Engineer: The target is an OB domain-containing protein from Archaea.

Target sequence: MRQSKSTHRAKKTQAYRQKVSELVADSPVHRIELVLLRVYPRRMVYSDQYVGPVAAACGRDETGIVGVVLWNEQIEKVKVGDVLRIESGWCRSRNGELVVSTGKNGTMQILHR

Starting minibinder: WLKRRRRARLEREFDEFFKAMFAFMRAEASGGDGSWDSLSEEEQERYLEIFAEAFVYWFFGLPDDDDE

Predicted starting complex, target first:
């Protein structure tokens, strides 16, 4: 039974879910939902900060295309055509092109297969 | 592939490969032939290596710089 202010906030803020066009480089991504268009082959990385597979992917929503980075077990869970939700992620940019990922603290969820 | 890495050179190479990466993505999204599939296996492997290192760098920090 939740009389939480988050329900009230969701009613007031129609941008509860961010869109690709609203992403800001070097900033958190609170919640974004993307259709995966392509997943590129994974590569193993061996570093002090991260050891494991990493894969680039392409996602989109109704406003645009964004690069997606998949880490470790995320790679095995997704398939082309899935709708992903990334929460508490991070956005980076290069040459005006955007890339998002969960980073260290975010989560990823498959909404629709 | 040497033990020492220069951040400035890597960033320039990553920038060039990221431009190519997004060109591949746009081609895929528009239903084009996709220039990724026209690459040789060797070229694809080089892109994949660069992308993986760049992504780790950008989200977790440089792997080789932590040795210093």
């Amino acid at each position: 039974m939740r009389q939480s202010k988050s329900t009230h906030r969701a009613k007031k803020t129609q941008a509860y879910r961010q869109k690709v066009s609203e992403l800001v480089a070097d900033s958190p991504v609170h919640r974004i939902e993307l259709v995966l268009l392509r997943v590129y082959p994974r590569r193993m990385v061996y570093s002090d900060q991260y050891v494991g597979p990493v894969a680039a992917a392409c996602g989109r929503d109704e406003t645009g295309i964004v690069g997606v980075v998949l880490w470790n077990e995320q790679i095995e869970k997704v398939k082309v055509g899935d709708v992903l939700r990334i929460e508490s992620g991070w956005c980076r940019s290069r040459n005006g092109e955007l890339v998002v990922s969960t980073g260290k603290n975010g989560t990823m969820q498959i909404l629709h297969r | 592939w040497l033990k020492r890495r220069r951040r400035a050179r890597l960033e320039r190479e990553f920038d060039e490969f990221f431009k190519a990466m997004f060109a591949f993505m746009r081609a895929e999204a528009s239903g084009g032939d996709g220039s990724w599939d026209s690459l040789s296996e060797e070229e694809q492997e080089r892109y994949l290596e660069i992308f993986a290192e760049a992504f780790v760098y950008w989200f977790f920090g440089l792997p080789d710089d932590d040795d210093e």

Analyst: All structures and outcomes here are computed rather than measured, so any statement about binding is a prediction.

Engineer: How does the binder fare with M25W and R26M, in its first helix?

Analyst: It scores far below the start, with no reliable pose. In the starting design, M25 lies against the target's Y40, C58 and G67, and R26 forms a salt bridge with its E97. Tryptophan may be too bulky there, and methionine cannot pair with an acid, but either could be responsible.

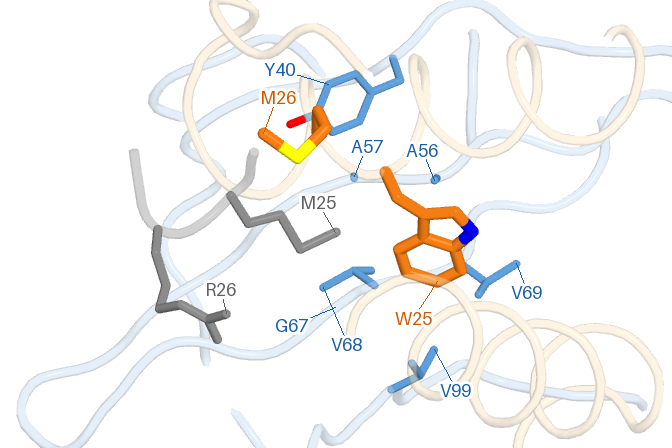
M25W and R26M are laid onto the earlier pose near target Y40, G67 and V99, with old side chains gray, new ones orange and target residues blue. Here and below, any dashes link polar atoms that lie close in one sampled model; the discussion ignores those that don't recur across predictions.

Engineer: What about F24L, L48V and F59L?

Analyst: This mutant scores below the start. F59, in the second helix, nestles among the target's W71, W90, R92, V99, V100 and S101. Leucine reaches only W71 and R92, so probably underfills the pocket. V48 keeps its target partners P41 and R43, while position 24 loses a faint touch on target Y40.

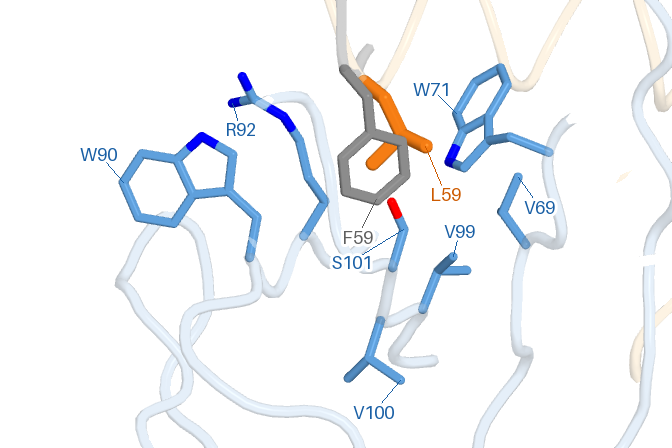
F59L is shown with target W71, W90, R92 and V99.

Engineer: And E45D, L48I and F59I?

Analyst: The result is below the start. I59 retains only the target's W71, again suggesting that the pocket favors a broad ring. I48 keeps the old contacts, while D45 trades a salt bridge with target R43 for a backbone hydrogen bond.

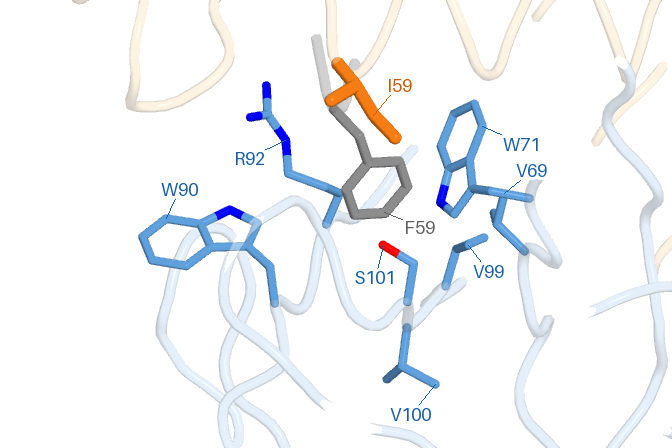
F59I is shown among target W71, W90, R92 and S101.

Engineer: What do F22T, F24L and F55K do?

Analyst: They score far below the start, and no dependable pose emerges. In the start, F22 covers the target's G67, E97, L98 and V99, and F55 covers its V54, A56, V69 and V99. A small polar threonine and a charged lysine plausibly suit this largely greasy surface poorly, though their effects can't be separated from each other or from F24L.

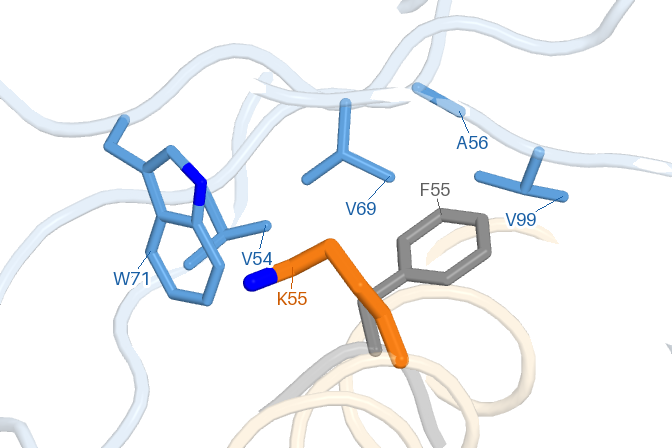
F55K is shown beside target V54, A56, V69 and V99.

Engineer: Suppose we take L48V, F60W and D67Y.

Analyst: That scores about level with the start, which stays the running best. W60 meets the same target residues as phenylalanine: Q49, Y50, W71, G103 and K104. The site seems to accept a larger ring without rewarding it. V48 holds its contacts, and position 67 remains unengaged.

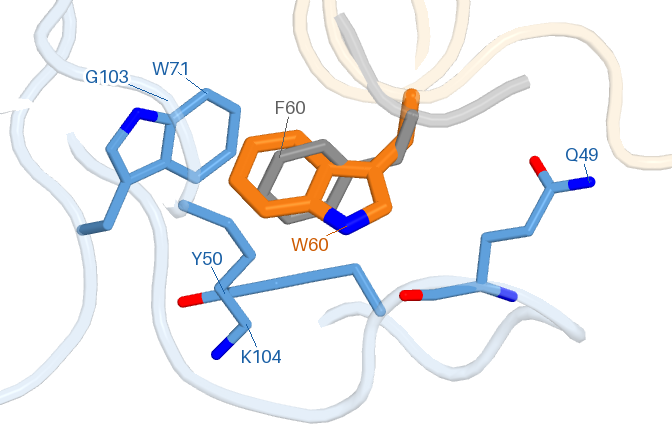
F60W is shown with target Q49, Y50, W71 and K104.

Engineer: How about E28S, E45D and F59I?

Analyst: Together they score below the start. Serine gives up E28's salt bridge with target R38, and I59 again reaches only target W71. D45 keeps its bridge to target R43, making the other two changes the likelier causes.

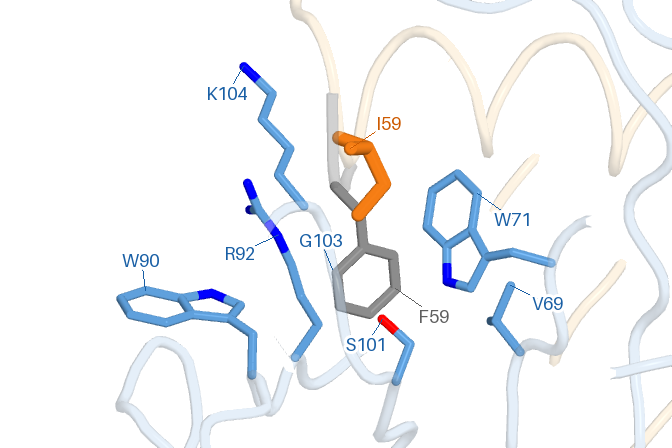
F59I is shown near target V69, W71, W90 and R92.

Engineer: Where do F22L, V56F and D66E land?

Analyst: Far below the start, without a trustworthy pose. V56 ordinarily sits against the target's V45, Y50 and W71, where phenylalanine may be too large. Position 22 also loses its ring, so the blame is unclear. D66 has no lasting target contact to lose.

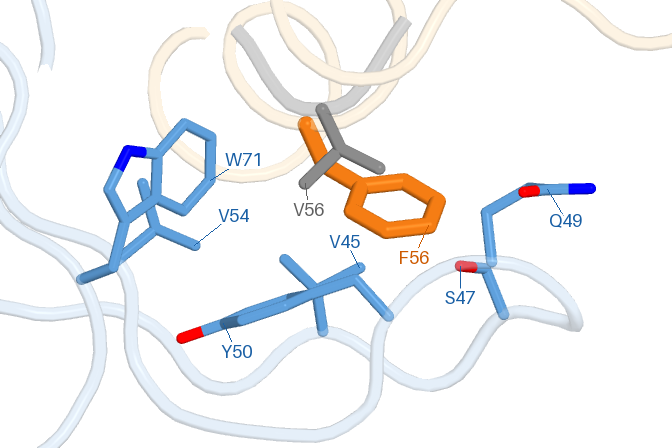
V56F is laid onto the earlier pose near target V45, Y50 and W71.

Engineer: What happens with F55L, W58L and L62F?

Analyst: This mutant scores above the start and becomes the running best. L55 keeps the target's V54, A56 and V69 but not V99. L58 still leans on target R92, though it loses the backbone hydrogen bond and the contact with R94. F62 makes no stable contact. Binder F59 now also reaches target V69, so smaller neighbors may help it settle, but no single change can be credited.

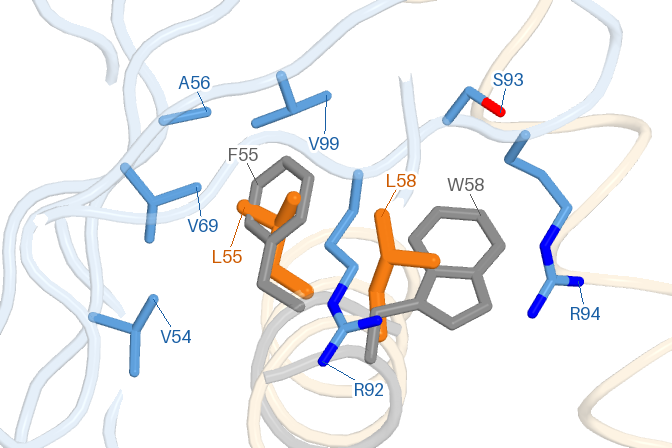
F55L and W58L are shown with target V54, A56, V69 and R92.

Engineer: From there, what about F51D, A52N and E53D?

Analyst: They score far below the running best, and the pose shifts. D51 loses phenylalanine's contact with target A56, N52 hydrogen-bonds to target R43 and meets V45, and D53 only grazes the surface. The first helix loses contacts with target Y40, G67 and I65 while gaining others. Aspartate and asparagine are poor helix formers, so three in a row may unsettle the second helix.

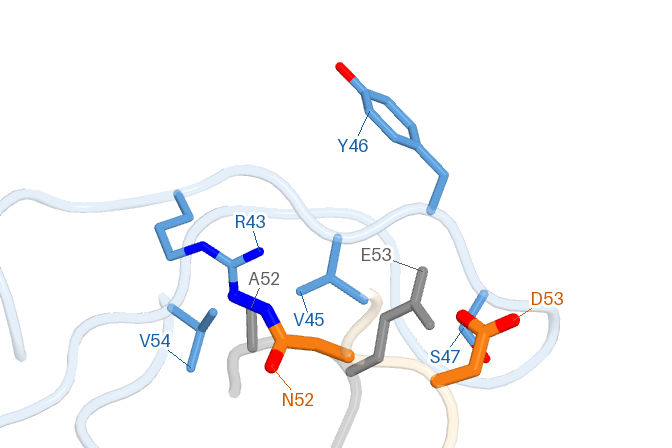
A52N and E53D are shown near target R43, V45 and S47, with the old binder laid onto the new pose.

Engineer: And F51M, L55Q and P63R?

Analyst: The mutant scores about even with the running best and is not kept. M51 leaves target A56, R63 finds no regular partner, and Q55 still lies against target A56 and V69. Position 55 apparently tolerates an uncharged polar side chain.

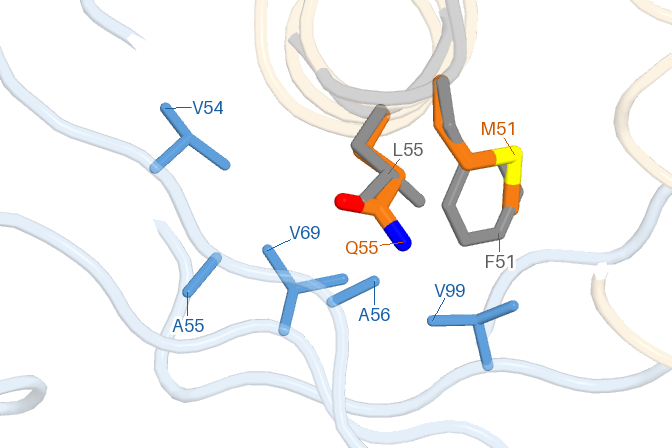
L55Q and F51M are shown with target V54, A56 and V69.

Engineer: What comes of W1N, M21L and E45D?

Analyst: They score above the running best, and all three carry forward. L21 keeps target Y40 and adds A56, perhaps because branched leucine fits that hydrophobic patch more snugly. D45 preserves the salt bridge to target R43, and position 1 stays clear of the interface. The gain belongs to the set.

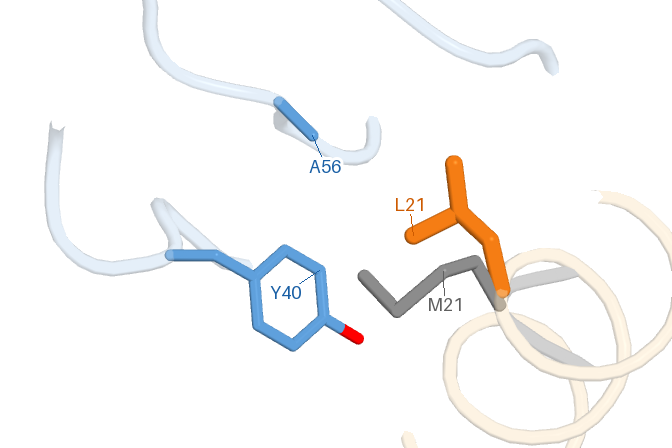
M21L is shown beside target Y40 and A56.

Engineer: How do A29E, W36F and E49D compare?

Analyst: They roughly tie with the running best, which stands. E29 still touches target I65. F36, in the loop between the helices, keeps target Y40 and adds P41. D49 gains a salt bridge to target R43, but the additions bring no net predicted benefit.

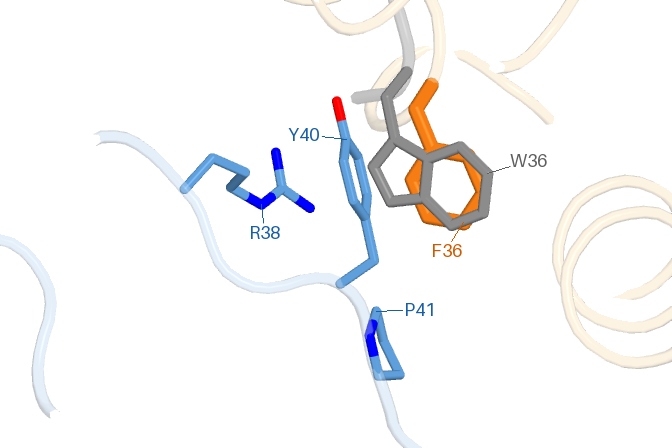
W36F is shown with target R38, Y40 and P41.

Engineer: What if W36F comes with K19A and Y47L?

Analyst: That scores much the same as the running best and is set aside. F36 rests on target Y40 as tryptophan does. K19 only brushes target N95 and Y47 has no consistent contact, so there seems little to lose.

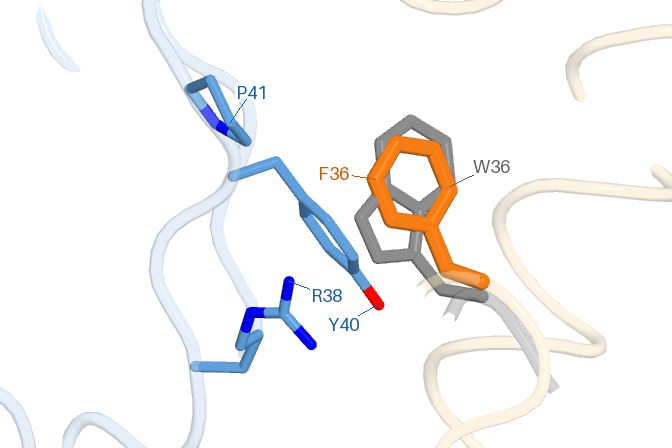
W36F is shown near target R38, Y40 and P41.

Engineer: And W36F with F24V?

Analyst: The pair scores below the running best. Both positions keep their contact with target Y40, a faint one for 24. Elsewhere, M25 loses target G67 and E28 stops packing against target R38, while a few new contacts appear. Since W36F is tolerated in two other mutants, F24V or the pairing is suspect, though the contacts give no clear explanation.

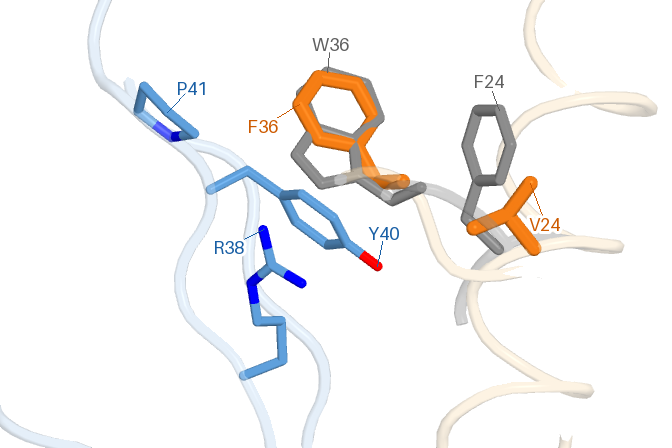
W36F and F24V are shown with target R38, Y40 and P41.

Engineer: What about L21F, D45E and E53Q?

Analyst: They score on a par with the running best, so none is kept. F21 adds target G67, while M25 leaves it for target I65 and V66, which looks like an exchange of space. E45 still pairs with target R43, and Q53 still skims target V45.

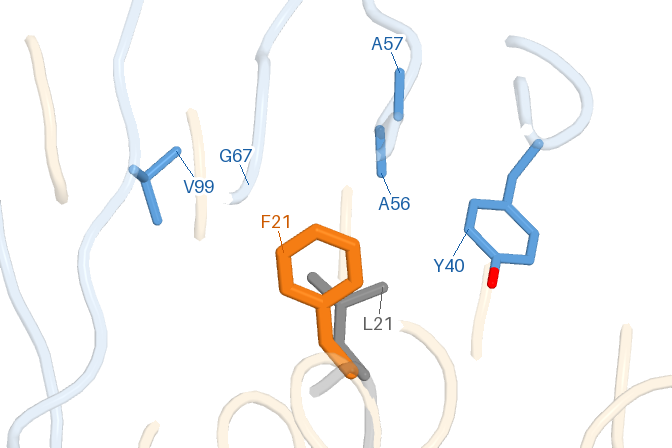
L21F is shown with target Y40, A56 and G67.

Engineer: How does A29E do with E68Q?

Analyst: It scores neither clearly above nor below the running best, which remains. E29 keeps target I65 and forms a salt bridge with R60, while Q68 stays unengaged. An exposed charge pair may gain little because water competes for both partners.

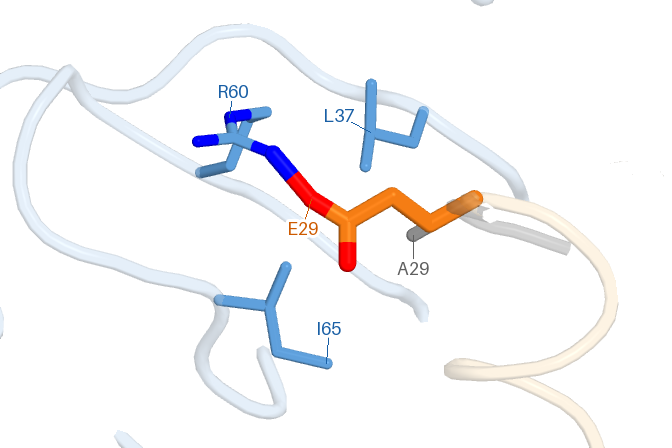
A29E is shown with target L37, R60 and I65.

Engineer: And E49D with F51I?

Analyst: The running best holds, as this mutant scores about the same. D49 again bridges to target R43, and I51 just grazes target A56. Binder D45 already pairs with that arginine, so a second acid may add little.

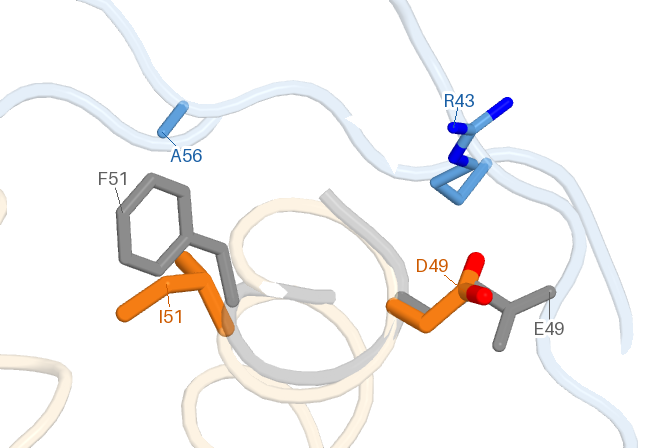
E49D and F51I are shown with target R43 and A56.

Engineer: What do L48V and E53L give?

Analyst: A mutant that scores above the running best and replaces it. V48 keeps target P41 and R43, and L53 only brushes target V45. Binder W36 gains target P41 and E28 gains target L37, while A29 loses target I65. A smaller residue at 48 may let the loop approach, but earlier mutants containing L48V show no gain, and the contacts don't settle the cause.

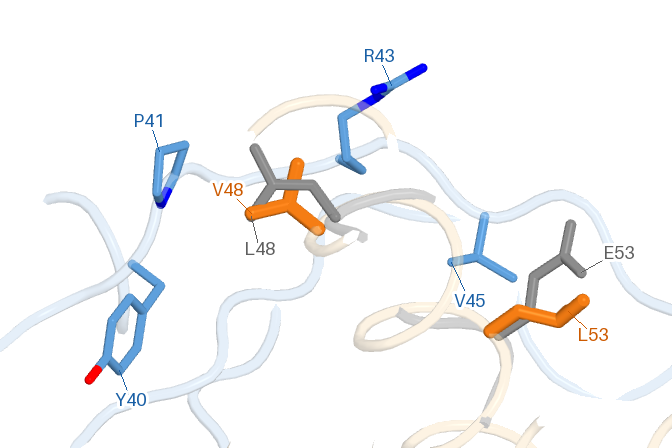
L48V and E53L are shown with target P41, R43 and V45.

Engineer: Which design is best overall?

Analyst: That one, which carries W1N, M21L, E45D, L48V, E53L, F55L, W58L and L62F. It scores far above the start, with a confidently predicted interface.

Its sequence: NLKRRRRARLEREFDEFFKALFAFMRAEASGGDGSWDSLSEEEQDRYVEIFALALVYLFFGFPDDDDE

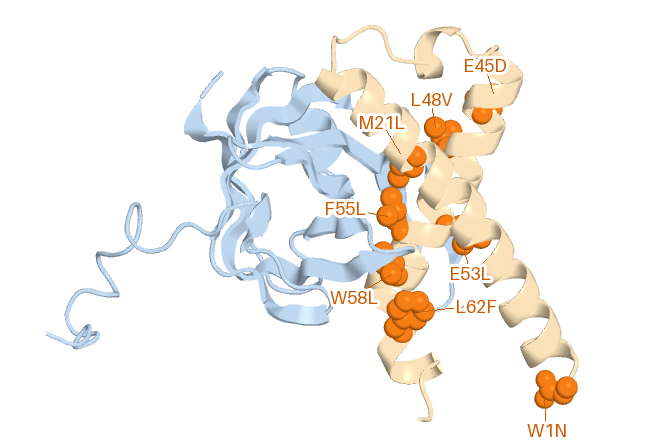
The whole final complex is shown with the target pale blue, the binder pale orange and side chains that differ from the start as orange spheres.

Engineer: What does this target want from a binder?

Analyst: The predictions favor two helices laying hydrophobic side chains across its strands. Binder position 59 wants phenylalanine in the pocket around target W71, W90 and R92, since every mutant with leucine or isoleucine there scores lower. Position 60 takes either phenylalanine or tryptophan near target Y50 and K104. The best design keeps F22 over target G67 and V99, flexible M25 near target C58, and small V56 against target V45 and Y50. Leucines at 21, 55 and 58 and valine at 48 fit well, with aromatics at 24 and 36 beside target Y40.

Around that core, binder R26 pairs with target E97, E28 and D37 with target R38, and D15 with target R94. Extra salt bridges from 29 or 49 bring no clear predicted gain. The changes to avoid, though seen only in combinations, are more bulk at 25 or 56, losing the ring at 22 or 24, removing the charge at 26 or 28, lysine at 55, and a run of short polar residues at 51 to 53.